# An antibody Fv against an Arthrobacter DUF3427 protein

The target, a DUF3427 domain-containing protein from Arthrobacter (possibly just one domain): MCAETATDAFFVTLEKDEKERAASIMYKDYAMSPEVFHWESQNATSPESVTGQRYINHKSLGSKVLLFTRRRQRDENGMTMPYTCLGQLDYVSHSGSKPVGIVWKLHRAMPADVYVEASAVAQ

The starting Fv: VH: QVQLVESGPEMRKPGESLKISCKTSGYDFNQYWIAWVRQLPGKGLQWMGIIYPGADSTRYHPSVQGHVTMSTDSSLTTAYLQWSSLKASDTGIYYCARRRQPYFPGSGFDSWGQGTLVTVSS VL: DIQLTQSPDSLAVSLGERATINCKSSQSLFSRRAKRNLLAWYQHKSGQPPKLLFFWASDRASGVSDRFSGSGSGTDFTLTIDNLQAEDVALYYCQHFGVTTSNFGQGTKLEIK

The heavy chain faces target strands bearing Tyr30, Met32, Val36, His38, Ser93, Ser95, Val103 and Lys105. The light chain meets the target loop around Tyr27 and the C-terminal segment from Tyr115 onward. Each chain is numbered sequentially, without an antibody numbering scheme.

All structures and outcomes here are computed predictions, and none comes from an assay. Each variant is compared with the parent sequence, the best design so far.

## CDR-L1 and CDR-H2

What does light-chain p.Arg33Phe do? This CDR-L1 arginine hydrogen-bonds to the backbone of target Glu117 and Ser119, pairs backbones with Tyr27, and lies against Tyr27, Ala118 and Ala120. The variant scores far below the parent sequence. No reliable pose emerges, plausibly because phenylalanine's ring cannot donate hydrogen bonds to backbone carbonyls.

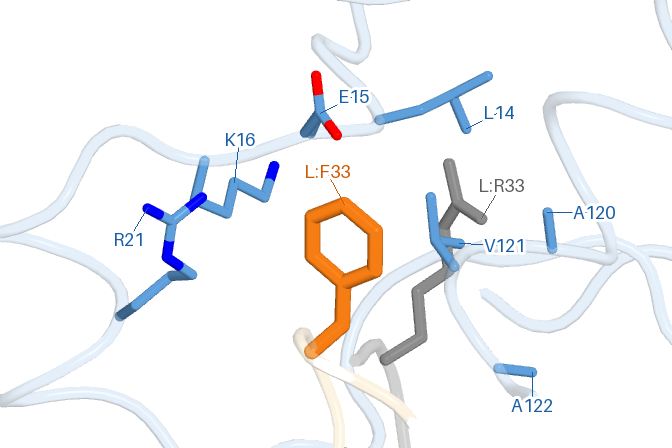
Light-chain p.Arg33Phe near target Leu14, Arg21 and Ala120, with the old side chain gray, the new one orange and target residues blue. Only one of the repeated predictions is pictured each time, with dashes for its possible hydrogen bonds; the text goes by what most predictions agree on, which may be fewer bonds.

How does heavy-chain p.Tyr52Asn fare? The CDR-H2 tyrosine rests on target Met32, Val36 and Val103. Binding is predicted to be much weaker. The complex cannot be placed with confidence, and a short polar amide probably covers this hydrophobic patch poorly.

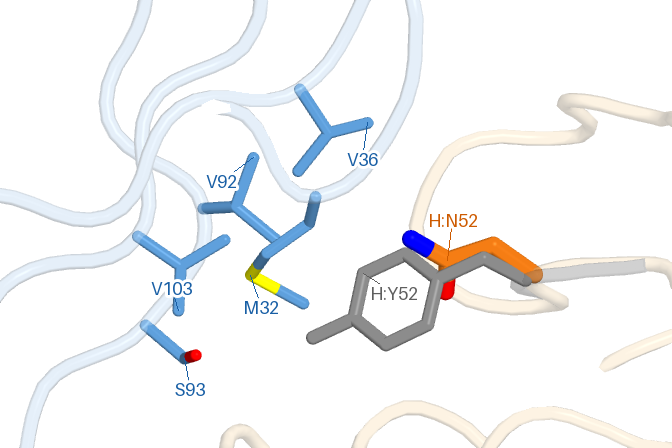
Heavy-chain p.Tyr52Asn, overlaid on the parent pose, near target Met32, Val36 and Val103.

## CDR-H3 and the light-chain loops

What follows from heavy-chain p.Tyr103Arg? This CDR-H3 tyrosine makes a backbone hydrogen bond to target Tyr30 and touches His38, Ser95 and Val103. The replacement is predicted to boost binding and joins the parent sequence. Arginine keeps those contacts and adds hydrogen bonds to Ser93 and Ser95, suggesting that a flexible, polar side chain suits this spot.

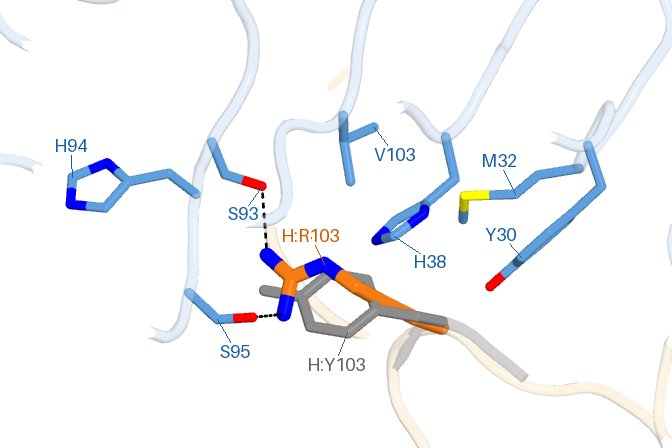
Heavy-chain p.Tyr103Arg among target Tyr30, His38, Ser93 and Ser95.

What about heavy-chain p.Arg103Tyr + light-chain p.Phe30Met? The arginine has the contacts just described, while the CDR-L1 phenylalanine only grazes target Gln123. The pair is expected to hurt. Tyrosine gives up both serine hydrogen bonds, and methionine remains peripheral. The reversal at heavy-chain 103 could account for the decline by itself.

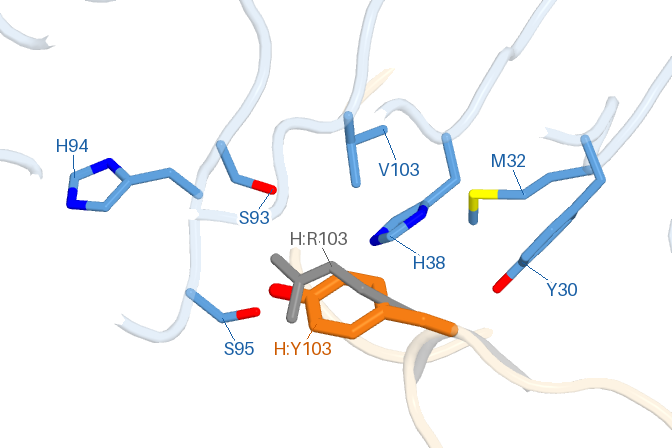
Heavy-chain p.Arg103Tyr near target His38, Ser93 and Ser95.

Does light-chain p.Ala34Leu matter? The CDR-L1 alanine brushes target Met26 and Ala120. Predicted binding is essentially unchanged, so the parent sequence stays. Leucine settles against Ala120, but light-chain Arg33 loses a contact with target Leu14, perhaps offsetting the gain.

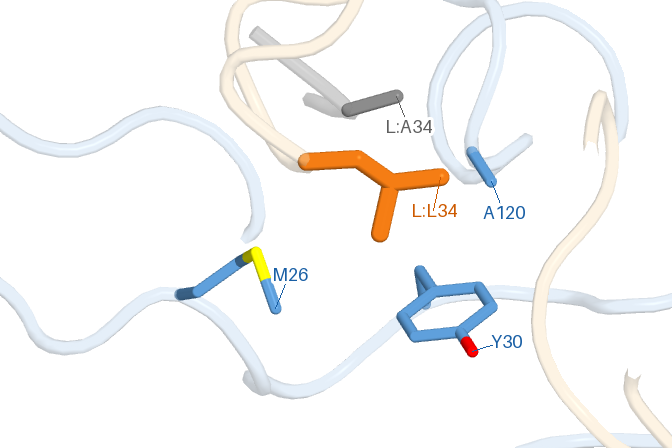
Light-chain p.Ala34Leu beside target Met26, Tyr30 and Ala120.

What happens with heavy-chain p.Ser57Asn + light-chain p.Arg33Tyr? The CDR-H2 serine hydrogen-bonds to target Ser33 and Glu35, and the arginine now bonds to the backbone of Leu14, Glu117 and Ser119. The pair is predicted to destabilize the complex severely. No dependable pose results. Given the earlier phenylalanine variant, losing the arginine may be enough, which leaves the asparagine's effect unknown.

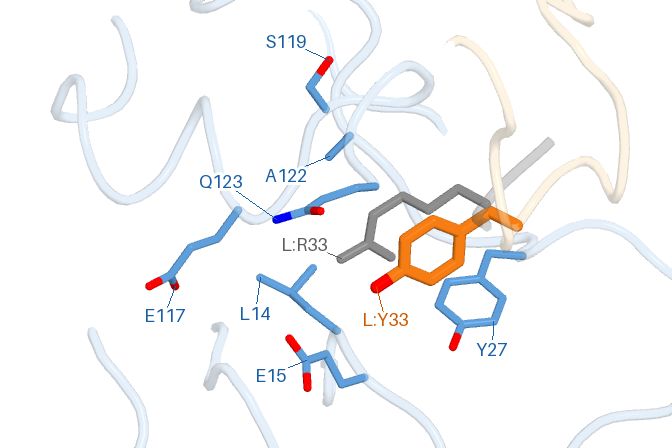
Light-chain p.Arg33Tyr, overlaid on the parent pose, near target Leu14, Tyr27, Glu117 and Ser119.

How does heavy-chain p.Arg103Ser + light-chain p.Gly98Ser compare? The arginine bonds to target Tyr30, Ser93 and Ser95, while the CDR-L3 glycine skims Val121. The variant scores level with the parent sequence and is not adopted. Heavy-chain Ser103 touches Met32 and His38 without those bonds, and light-chain Ser98 stays marginal. Arginine's bonds thus seem dispensable, unless the second replacement compensates.

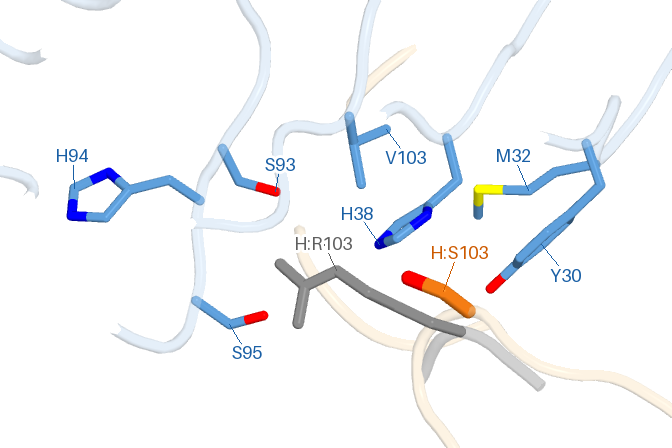
Heavy-chain p.Arg103Ser near target Met32, His38 and Ser95.

What comes of heavy-chain p.Phe104Leu + light-chain p.Ser31Asn? The CDR-H3 phenylalanine lies on target Met26 and Tyr30, and the CDR-L1 serine bonds to the Ala120 backbone. The variant is predicted to bind far more weakly. Asparagine keeps that bond, but leucine hardly reaches Tyr30. Light-chain Arg33 also loses its Leu14 packing and its bonds to Tyr27 and Glu117, gaining one to Asp29. Lost aromatic packing is a plausible cause, though neither replacement is tested alone.

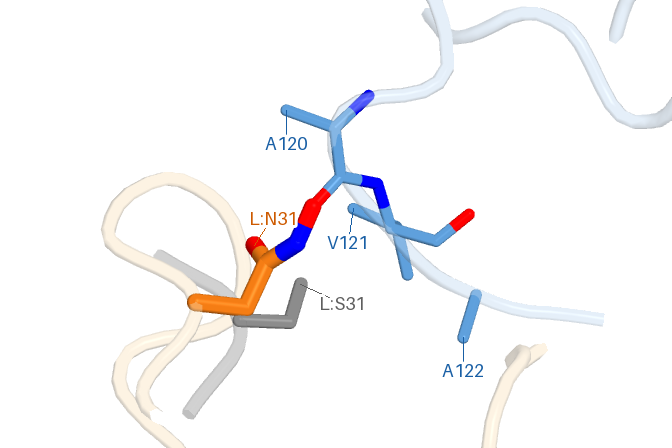
Light-chain p.Ser31Asn beside target Ala120, Val121 and Ala122.

What is the effect of heavy-chain p.Arg103Phe? The arginine spans target His38 and Val103 and bonds to Ser93 and Ser95. The replacement is expected to diminish binding. Phenylalanine retains the packing and the backbone bond to Tyr30, but neither serine bond. Since serine appears tolerated here and tyrosine also scores lower, a bulky ring may simply suit this partly polar surface less well.

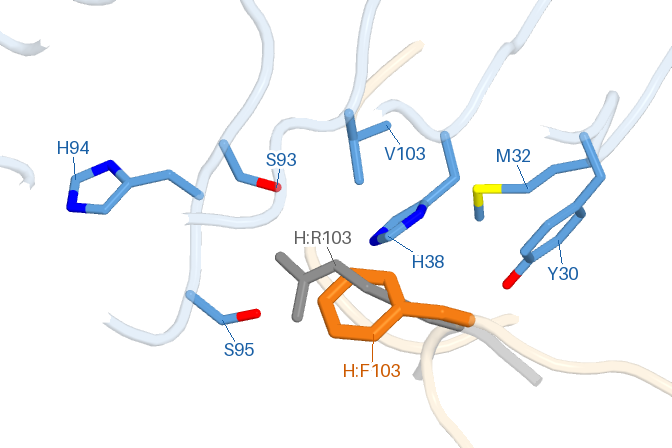
Heavy-chain p.Arg103Phe among target His38, Ser93, Ser95 and Val103.

## CDR-H2 and the interface margins

How does heavy-chain p.Gly54His + light-chain p.Gly98Asn turn out? These glycines, in CDR-H2 and CDR-L3, make glancing contact with target Val92 and Val121, respectively. The variant scores below the parent sequence. Histidine lies against Val92 and bonds to its backbone, and asparagine stays marginal. Heavy-chain Tyr52 loses target Met32, which might outweigh the added contacts, but the two replacements cannot be separated.

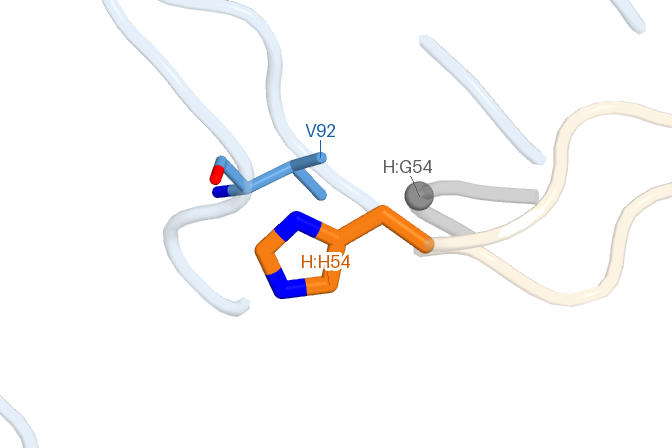
Heavy-chain p.Gly54His next to target Val92.

And heavy-chain p.Gly54Ala + p.Arg99Asp? The glycine grazes target Val92, and the CDR-H3 arginine has no lasting target contact. The pair is predicted to stabilize the complex, and both replacements enter the parent sequence. Neither new residue engages more than the old one. Elsewhere, heavy-chain Gln31 gains a hydrogen bond to target Ser93, Phe104 reaches Ala120 and Pro105 reaches Met32, while Tyr52 and Ala55 shed some packing. Loop shape or charge may be responsible, and neither replacement can be credited alone.

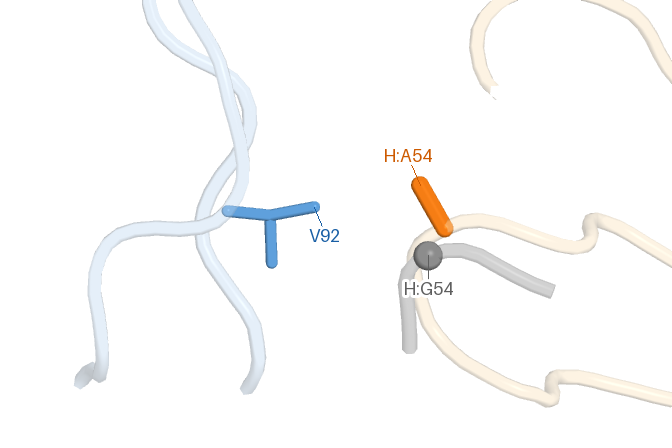
Heavy-chain p.Gly54Ala next to target Val92.

What does heavy-chain p.Tyr52Trp bring? The tyrosine now rests on target Met32 alone. The replacement is expected to hurt greatly. Tryptophan touches both Met32 and Val103, so the contacts do not explain the drop. Together with the asparagine result, it suggests a need for tyrosine's particular size and shape.

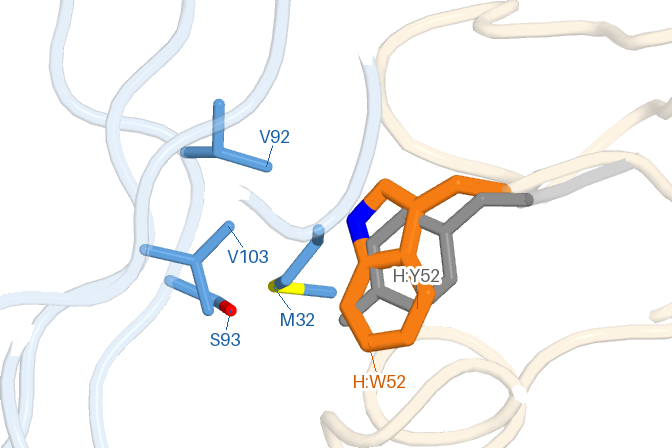
Heavy-chain p.Tyr52Trp near target Met32, Val92 and Val103.

Does heavy-chain p.Arg100Glu change anything? This CDR-H3 arginine has no persistent target contact. The variant scores about the same and is set aside. Glutamate also stays clear of the target, which may explain the tolerance, although heavy-chain Arg103 and Phe104 lose contacts with target Tyr30, and Pro105 with Met32.

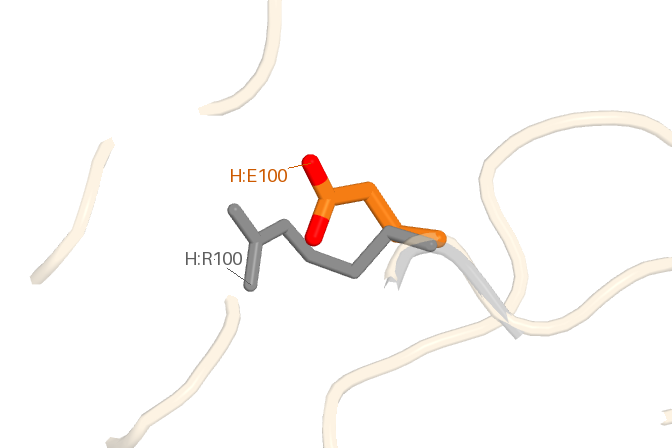
Heavy-chain p.Arg100Glu, with no target residue close enough to draw.

Where does heavy-chain p.Ala55Phe lead? The CDR-H2 alanine touches target Val36 and makes a backbone hydrogen bond to Lys105. Predicted binding falls sharply. Phenylalanine spreads over Val36, Val92 and Lys105, but that bond disappears, as do those from heavy-chain Ser57 to Glu35 and Arg103 to Tyr30. The ring probably pushes the loops out of position.

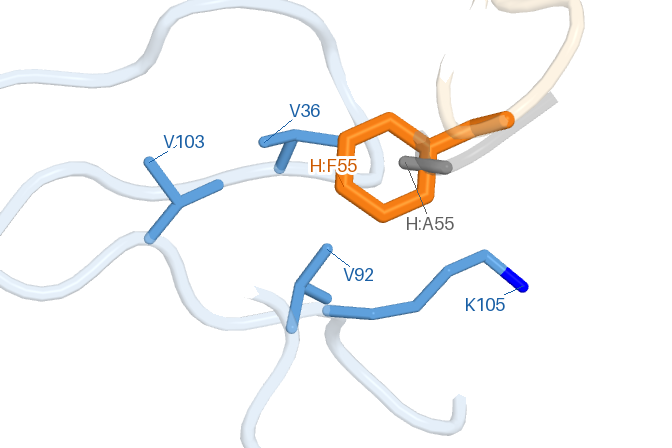
Heavy-chain p.Ala55Phe among target Val36, Val92 and Lys105.

What about light-chain p.Ser28Asn? This CDR-L1 serine makes a backbone hydrogen bond to target Gln123. The replacement is expected to make little difference and is not kept. Asparagine only brushes Gln123, while light-chain Arg33 gains contact with Ala120. A bond to the target's last residue may be worth little.

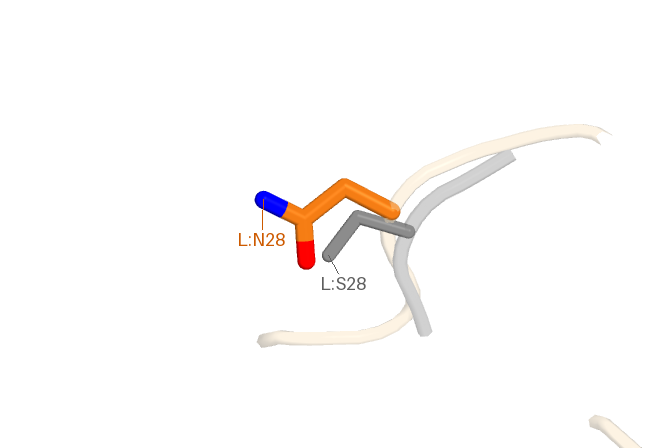
Light-chain p.Ser28Asn, with no target residue close enough to draw.

## What this target wants

The best design carries heavy-chain p.Gly54Ala + p.Arg99Asp + p.Tyr103Arg. It scores far above the starting Fv, and its interface is predicted with confidence.

Its sequence: VH: QVQLVESGPEMRKPGESLKISCKTSGYDFNQYWIAWVRQLPGKGLQWMGIIYPAADSTRYHPSVQGHVTMSTDSSLTTAYLQWSSLKASDTGIYYCARDRQPRFPGSGFDSWGQGTLVTVSS VL: DIQLTQSPDSLAVSLGERATINCKSSQSLFSRRAKRNLLAWYQHKSGQPPKLLFFWASDRASGVSDRFSGSGSGTDFTLTIDNLQAEDVALYYCQHFGVTTSNFGQGTKLEIK

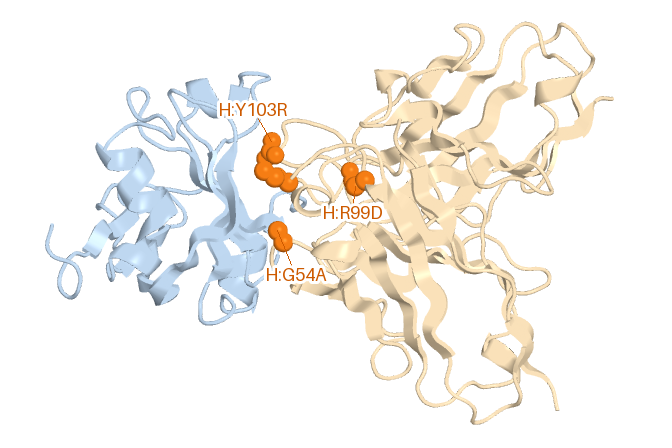
The final complex, with the target pale blue, the binder pale orange and the side chains that differ from the start as orange spheres.

On the light chain, the predictions favor Arg33, whose hydrogen-bond donors meet the target backbone at Leu14 and Glu117. On the heavy chain, they favor Tyr52 against target Met32, a small residue at 55 beside Val36 and Lys105, and arginine at 103 near His38 and Ser95, where serine may also serve.

With less certainty, they support keeping heavy-chain Phe104 on target Met26 and Tyr30 and Ser57 by Ser33 and Glu35, and taking heavy-chain Ala54 and Asp99 together. Light-chain 28 and 34 and heavy-chain 100 each tolerate the replacement tried.

The predictions disfavor aromatic rings at light-chain 33 and at heavy-chain 55 and 103, as well as asparagine or tryptophan at heavy-chain 52. Extra contact from a larger side chain is no guide to tighter predicted binding on this surface.